Biochemist: Which surface of the target does this nanobody cover? Here are the sequences, each numbered straight through from its first residue rather than by an antibody scheme.

Target, a glutamine amidotransferase domain-containing protein (possibly just one domain of it): MKNIIIINNNLDKNNLKFVKPLMKVVRCPEIHYAEITPEILEDYHGIILSGTPLSDIDAVKRNTPYYQWLKDTDKAVLGICAGHQIIAKIFGSRIIHRKEKHVGMCEVFVDDPHPILNGCSNSFIVYHLHMDVVALPKIFNLLVYSHDQEVELMKHQSKPIWGVQFHPERTKKGRLILHNFIQLV

Starting nanobody: QVQLQESGGGLVQAGGSLRLSCAASGGTRNIGIMAWFRQAPGKAREFAAGIDRRNPDTDYEDSVKGRFTISRDNAKNTMYLQMNSLKPEDTAVYYCAAQPAGALGFPRDESDVDYWGKGTQVTVSS

Predicted starting complex, target first:
């Protein structure tokens, strides 16, 4: 059995709104982003970076300094929403600020099949809860995109690091992607 | 890494035509938009035309609309610029340019471009 941990990106470590639904699917412990140490991470094979509320406009800028270890890690990583954006920044890409919120169900499209998408059709419904998006980092591959040509799922070219803009815990196909990630750890 | 290689430049008389090609390699699925920029002597590189990889959207700088046509062949990972009715003011180095997936919107200036080719000279004589 592989050990997985969720890193809680919320400013208040007691705010589990974006972590608790994810813990129900993955069934693993959580830790606050400010409490991470290399010693703690050594106990885990997989790491999931949580999302944050739309109202936390500083989350990505505030939290990114705590994630420099991503550059050198050999652990499996999945970044969700804010975590996806943190991964993009760590690997040298930019965040694109949109003016309109993306909230609710949206159709997305598979660009490049991958084991993390096992059981997903060529298009499927996901749940969005974000405003900002990412430009694909140079050392990542695009796996899933939206009608607006947004990066919905990306993978580091050589490391087991994925980023997902949608909230996978909120839909049937999204929960399948979480289970596939667990099996790839 | 995405690599871009231009061809098709040369010397042409005013009123003539040229077709530029840009071959992309090295992770071409990760490209969102391809574009042509041009640089006249003593000026910055300026957007001329752009094309989206996944939908039929194109864009043109005003001075080339109706004379230039951008197209692509996804099977060959190649973009083309058909330049008709060429004028001396079209004289420039033409650069193939690309943005990654997710960059959204055609590039407005060279700071919006993530990948550059080496350029190909187009000279339009009177």
């Amino acid at each position: 059995m592989k050990n997985i941990i969720i890193i809680n990106n919320n400013l208040d470590k007691n705010n589990l709104k974006f972590v608790k639904p994810l813990m129900k699917v993955v069934r693993c412990p959580e830790i606050h982003y400010a409490e991470i140490t290399p010693e703690i991470l050594e106990d885990y094979h997989g790491i999931i970076l949580s999302g944050t509320p739309l109202s936390d406009i500083d989350a990505v800028k505030r939290n990114t300094p705590y994630y420099q270890w991503l550059k050198d890690t050999d652990k499996a990583v999945l970044g969700i929403c804010a975590g996806h954006q943190i991964i993009a920044k760590i690997f040298g890409s930019r965040i694109i600020h949109r003016k309109e919120k993306h909230v609710g169900m949206c159709e997305v499209f598979v660009d490049d099949p991958h084991p993390i998408l096992n059981g997903c059709s060529n298009s499927f419904i996901v749940y969005h809860l974000h405003m900002d998006v990412v430009a694909l980092p140079k050392i990542f591959n695009l796996l899933v995109y939206s009608h607006d040509q947004e990066v919905e799922l990306m993978k580091h070219q050589s490391k087991p690091i994925w980023g997902v803009q949608f909230h996978p815990e909120r839909t049937k196909k999204g929960r399948l992607i979480l289970h596939n990630f667990i099996q790839l750890v | 890494q995405v690599q871009l290689q231009e061809s098709g430049g040369g010397l042409v008389q005013a009123g003539g035509s040229l077709r530029l090609s840009c071959a992309a390699s090295g992770g071409t699925r990760n490209i969102g938009i391809m574009a042509w920029f041009r640089q006249a002597p003593g000026k910055a590189r300026e957007f001329a035309a752009g094309i989206d990889r996944r939908n039929p959207d194109t864009d043109y700088e005003d001075s080339v609309k109706g004379r230039f046509t951008i197209s692509r062949d996804n099977a060959k990972n190649t973009m083309y610029l058909q330049m008709n009715s060429l004028k001396p003011e079209d004289t420039a180095v033409y650069y193939c340019a690309a943005q990654p997936a997710g960059a959204l919107g055609f590039p407005r200036d060279e700071s919006d471009v993530d990948y550059w080719g080496k350029g190909t000279q187009v000279t339009v004589s009177s």

Structural biologist: It covers a patch of loops and short strands. The target offers greasy side chains there, including V133, L136, L142 and Y145, alongside charged ones such as R94, D111 and K138. All the structures we discuss are modeled, and every verdict on binding is a prediction drawn from them, not a measurement.

Biochemist: Each candidate is made from the incumbent, the best design so far, and compared with it. What happens with N30Y and D112W in the binder?

Structural biologist: Predicted binding is far weaker. N30, in CDR1, rests against target L136 and hydrogen-bonds to N141 and the backbone of F140 and L142. A tyrosine is unlikely to reproduce that compact amide's network. The binder's D112, in CDR3, only grazes target R94. The candidate has no reliable placement on the target, and the two mutations' effects can't be separated.

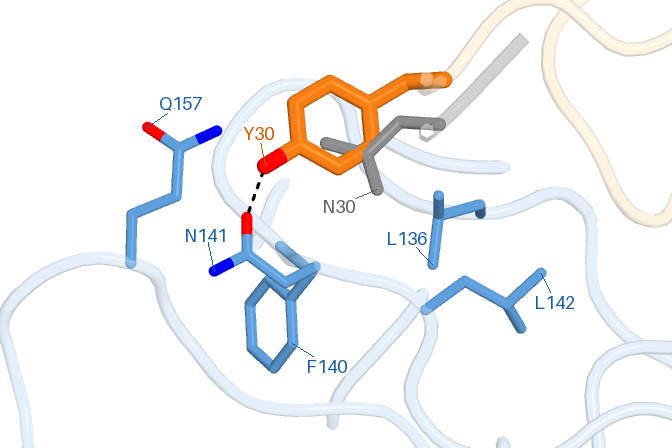
Binder N30Y near target L136, F140, N141 and L142, with the old side chain gray, the new one orange and target residues blue. Throughout, dashed lines are the polar contacts of just the one model drawn; the text goes by what most predictions agree on, which may be fewer bonds.

Biochemist: What about D114F with Y115S, in CDR3?

Structural biologist: That pair is expected to hurt badly. D114 forms a salt bridge with target R94, and Y115 lies against target K138. The mutations remove both the charge and the tyrosine ring, and no dependable pose emerges. Either change could be responsible.

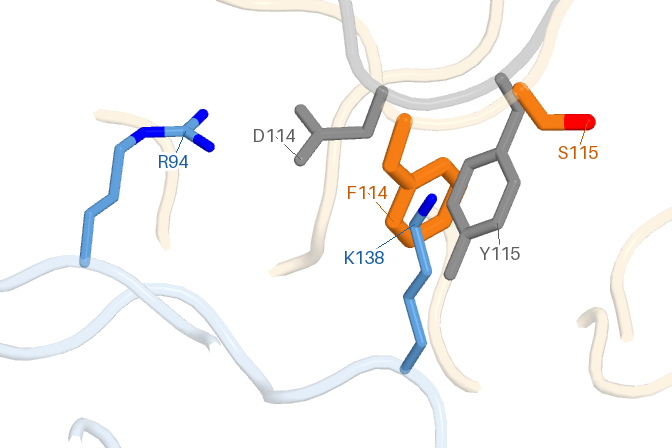
Binder D114F and Y115S beside target R94 and K138.

Biochemist: And A101F, in the same loop?

Structural biologist: It is predicted to destabilize the complex severely. A101 makes a backbone-to-backbone hydrogen bond with target L136 and nestles against L136 and L142. With phenylalanine the docking becomes uncertain. I infer that the ring lacks room where the two main chains come so close.

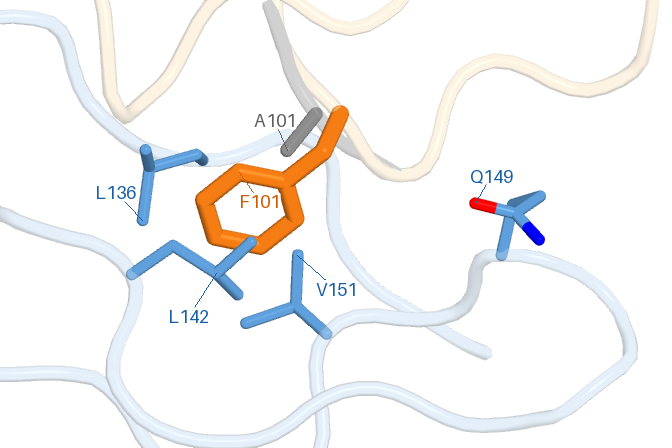
Binder A101F among target L136, L142, Q149 and V151.

Biochemist: How does A101Y fare together with L104S?

Structural biologist: This candidate is predicted to bind much more weakly. Tyrosine probably crowds position 101 as phenylalanine does. Meanwhile L104, also in CDR3, leans on target R98 and V133, and serine offers little of that nonpolar surface. There is no trustworthy pose to help divide the blame.

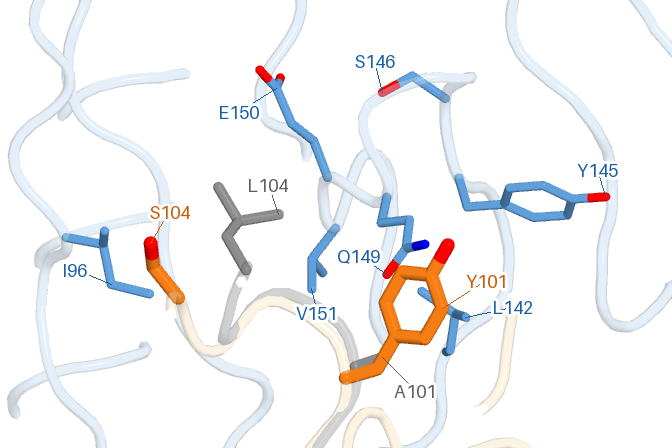
Binder A101Y and L104S with target I96, L142, Y145, Q149 and V151.

Biochemist: What does D114T do by itself?

Structural biologist: It is predicted to impair binding greatly, leaving no settled pose. Threonine is polar but uncharged, so it cannot keep the salt bridge to target R94. With Y115 untouched, this shows that a change at 114 is enough to upset the starting design's model.

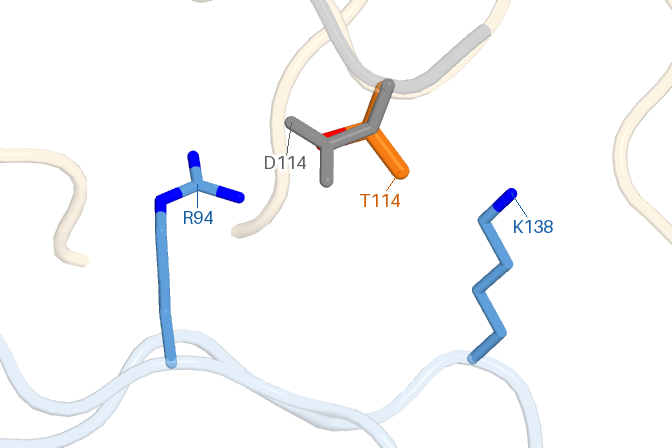
Binder D114T next to target R94 and K138.

Biochemist: Back in CDR1, what about N30L?

Structural biologist: Predicted binding is much weaker, and the model can't place the binder with confidence. Leucine is close to asparagine in size and might suit target L136, but its side chain cannot hydrogen-bond. That suggests N30's value lies in its polar links to target F140, N141 and L142, which fits the tyrosine result too.

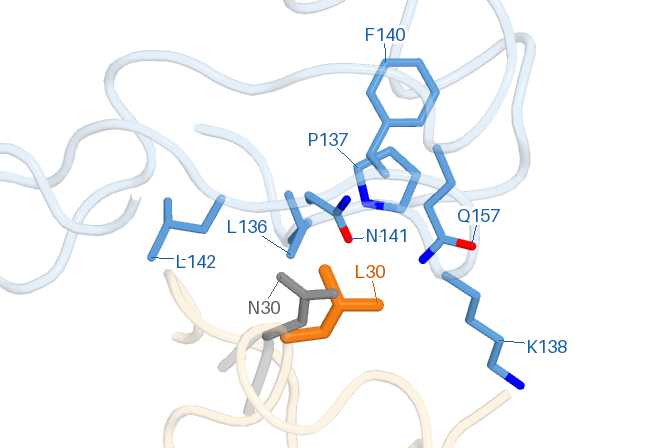
Binder N30L near target L136, F140, N141 and L142.

Biochemist: How about R54I, in CDR2?

Structural biologist: That mutation is expected to hurt a great deal. R54 forms a salt bridge with target D111 while lying against Y145. Isoleucine has neither the charge nor the reach, a likely reason why no convincing complex appears.

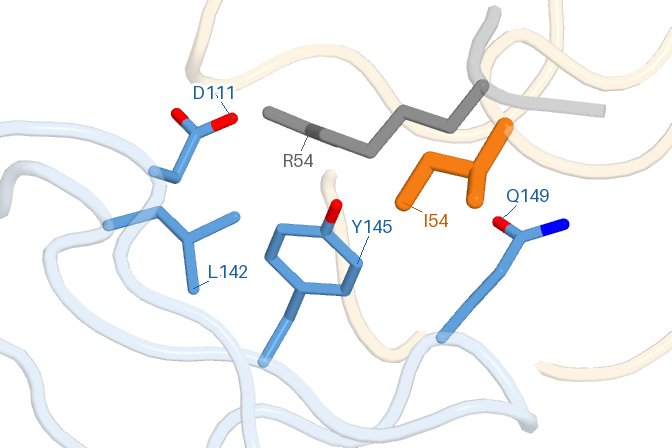
Binder R54I with target D111, L142, Y145 and Q149.

Biochemist: And A103V, in CDR3?

Structural biologist: Predicted binding is about the same. A103 only brushes target R94, I96 and A135. Valine makes firmer contact with I96, but binder A101 loses its contact with target L142. The gain and loss may cancel, and the starting design remains the incumbent.

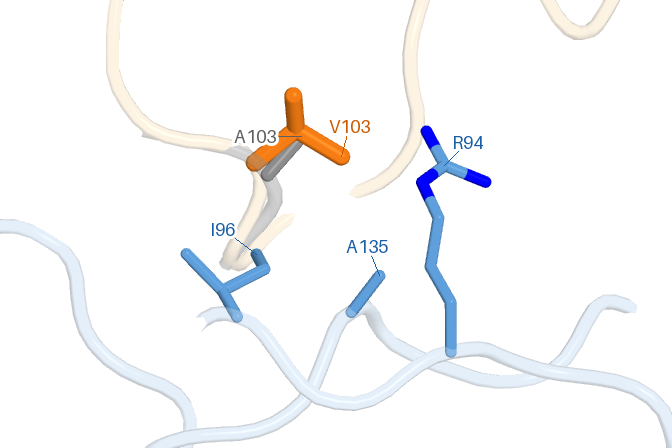
Binder A103V beside target R94, I96 and A135.

Biochemist: What is the prediction for R54H?

Structural biologist: The candidate is predicted to bind far more weakly, with no clear pose. Histidine's ring could in principle meet target Y145, but it is short and mostly uncharged at neutral pH. Taken with isoleucine, it suggests this position needs a long, positive side chain to reach target D111.

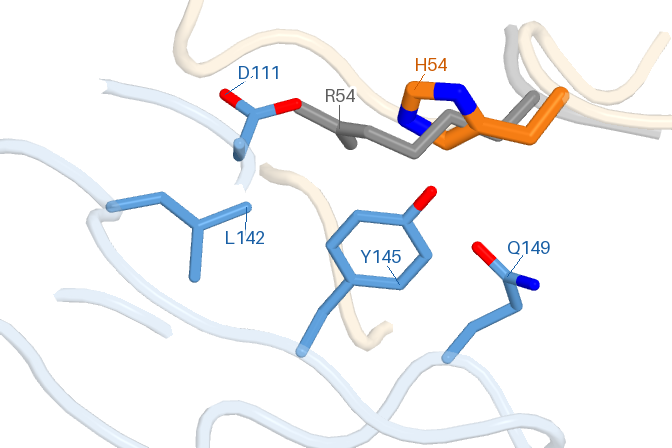
Binder R54H with target D111, L142, Y145 and Q149.

Biochemist: And D114Q?

Structural biologist: It is predicted to destabilize the complex heavily, and the binder's position is again uncertain. Glutamine can hydrogen-bond, yet it is longer than aspartate and neutral. Every replacement so far removes the charge facing target R94, so that charge plausibly matters in the starting design, though aspartate's shape may count as well.

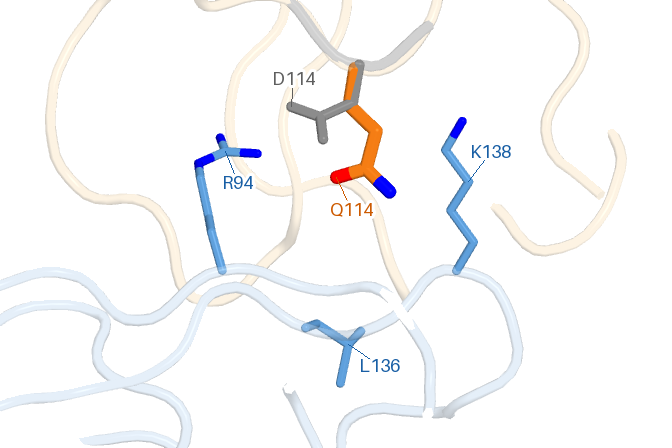
Binder D114Q near target R94, L136 and K138.

Biochemist: What does A103P do?

Structural biologist: It is predicted to impair binding severely, and no reliable pose is found. Alanine's faint contacts hardly explain that, and valine is tolerated here. Proline restricts the backbone and removes its amide hydrogen, so I suspect it distorts CDR3.

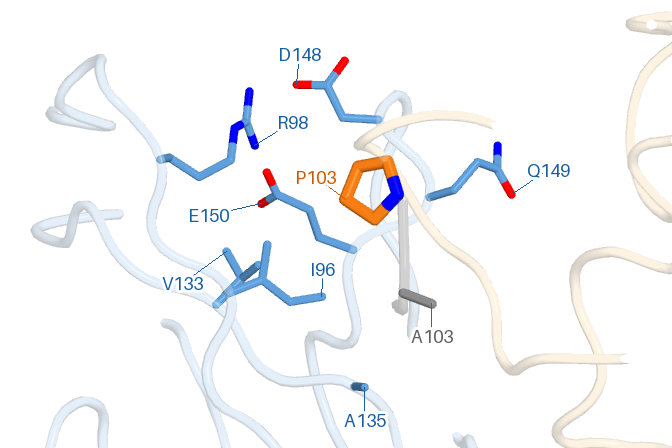
Binder A103P among target I96, R98, V133 and A135.

Biochemist: Next door, what about G102L?

Structural biologist: Predicted binding is far weaker. G102 lies lightly against target I96, V133, V134, A135, Q149 and V151. Those mostly greasy neighbors might seem to invite leucine, but the candidate doesn't dock convincingly. Perhaps the loop runs too close to the surface to admit it.

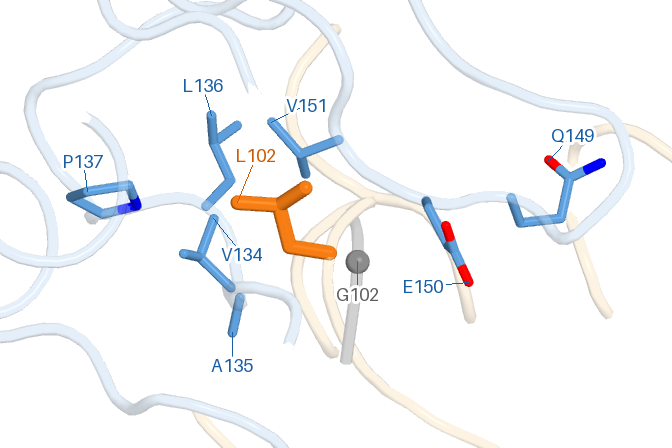
Binder G102L among target V134, A135, L136, Q149 and V151.

Biochemist: And G102N, a polar side chain at that spot?

Structural biologist: That is also expected to hurt badly, with no dependable placement. Since polar and nonpolar replacements fare alike, glycine's small size or backbone freedom is probably what lets it sit by target V134 and A135.

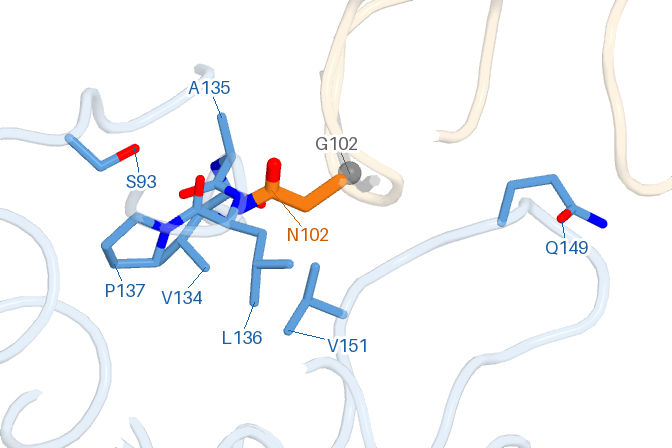
Binder G102N among target V134, A135, L136, Q149 and V151.

Biochemist: How does P100L, in CDR3, come out?

Structural biologist: It is predicted to improve binding, and this candidate becomes the incumbent. Proline merely skims target A135 and L136, whereas leucine settles against K138, whose long hydrocarbon stem can suit a greasy partner. Binder L104 also gains contact with target I96, so the loop may be reseating. Binder A101 loses target L142, and D114 loses its salt bridge to R94. That bridge is apparently dispensable in this setting, so it may not be the whole explanation for the earlier results at 114.

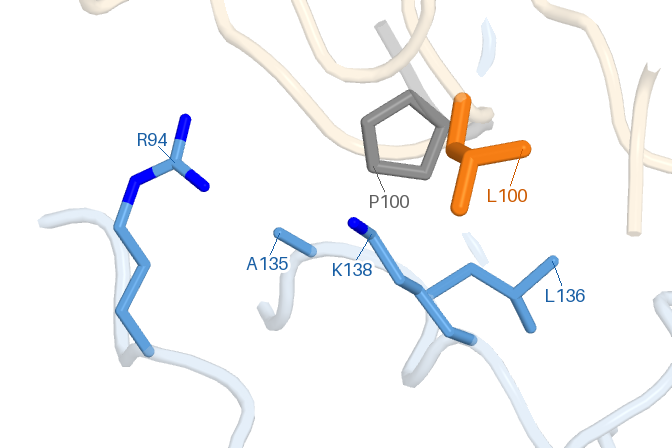
Binder P100L with target R94, A135, L136 and K138.

Biochemist: With L100 in place, what about N55K and D109E?

Structural biologist: Predicted binding is stronger, so both mutations join P100L in the new incumbent. In CDR2, N55 grazes target D148 and Q149, and the lysine just grazes H147. Position 109, in CDR3, has no lasting target contact before or after. Binder D52 and R54 actually lose their contacts with target Q149, including a hydrogen bond from R54. The contacts don't explain the gain, and neither mutation can be credited alone.

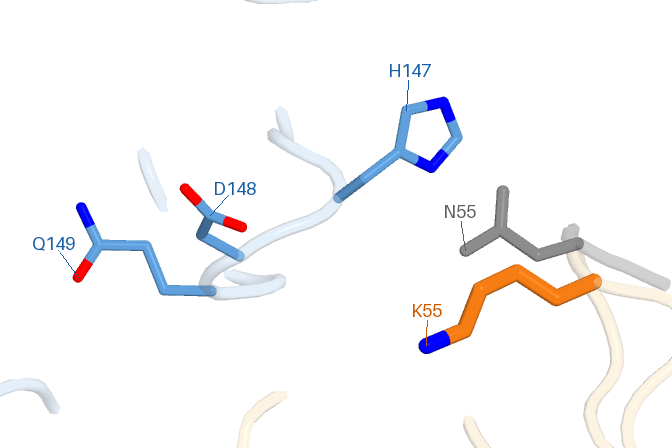
Binder N55K near target H147, D148 and Q149.

Biochemist: What happens with A101G and L104F?

Structural biologist: The pair is predicted to destabilize the complex greatly. In the incumbent, A101 keeps its backbone bond to target L136 and touches E150, while L104 sits against target I96 and R98. Glycine might loosen the loop, and phenylalanine might be too bulky. With both changed and no credible pose, either remains possible.

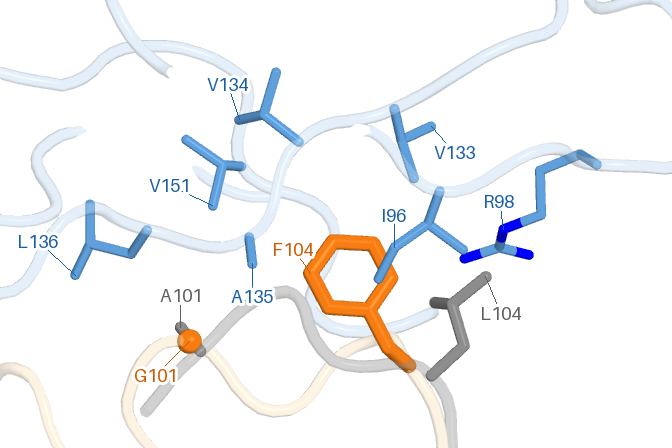
Binder L104F and A101G among target I96, R98, V133, A135 and L136.

Biochemist: And L100P with L104I?

Structural biologist: This candidate is predicted to bind more weakly, so the incumbent stays. Restoring proline gives up leucine's contact with target K138 for faint ones with R94, A135 and L136. Isoleucine keeps target I96 and R98 and adds V133. Binder D114 regains its salt bridge to target R94 but loses a backbone hydrogen bond to K138. Given the earlier P100L result, the reversal is the likelier cause, although isoleucine isn't tested alone.

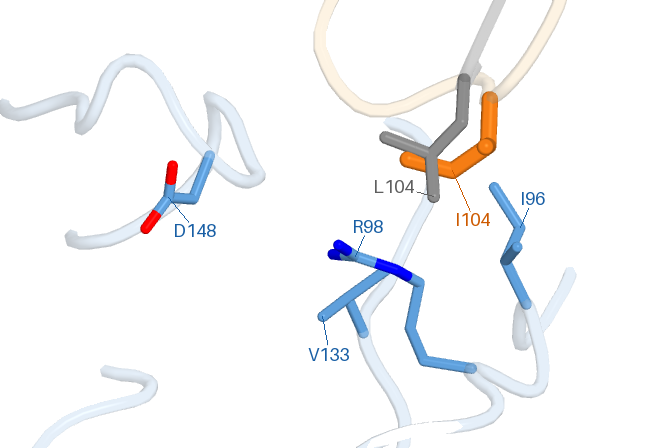
Binder L104I beside target I96, R98, V133 and D148.

Biochemist: Which design comes out best overall?

Structural biologist: The one carrying N55K, P100L and D109E. It is predicted to bind far more tightly than the start, though its modeled interface is only moderately confident.

Its sequence: QVQLQESGGGLVQAGGSLRLSCAASGGTRNIGIMAWFRQAPGKAREFAAGIDRRKPDTDYEDSVKGRFTISRDNAKNTMYLQMNSLKPEDTAVYYCAAQLAGALGFPREESDVDYWGKGTQVTVSS

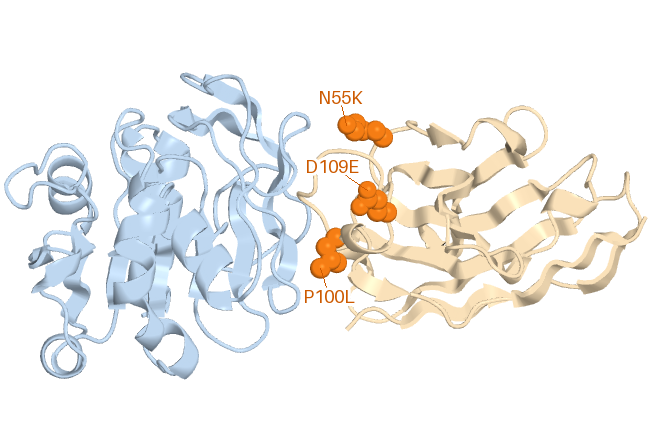
The whole final complex, with the target pale blue, the binder pale orange and the side chains that differ from the start as orange spheres.

Biochemist: So what does this target want from a binder?

Structural biologist: The predictions favor positive charge around target D111, supplied by binder R29, R53 and R54, with R54 also lying against target Y145. Of those arginines, only R54 is tested. They favor asparagine at binder position 30, hydrogen-bonding to target F140, N141 and L142.

In CDR3, they favor a compact A101 and G102, whose backbones bond to target L136 and E150 respectively, and alanine or valine at 103. On either side, leucine at 100 meets target K138, and an aliphatic side chain at 104 meets I96 and R98. Binder D114 and Y115 also engage K138 and look worth keeping. K55 and E109 are favored only as a pair, and binder D52 sits near the like charge of target E150, an untested liability.

The predictions argue against aromatic rings at 101, leucine or asparagine at 102, proline at 100 or 103, losing the amide at 30, and neutral replacements at 54 or 114.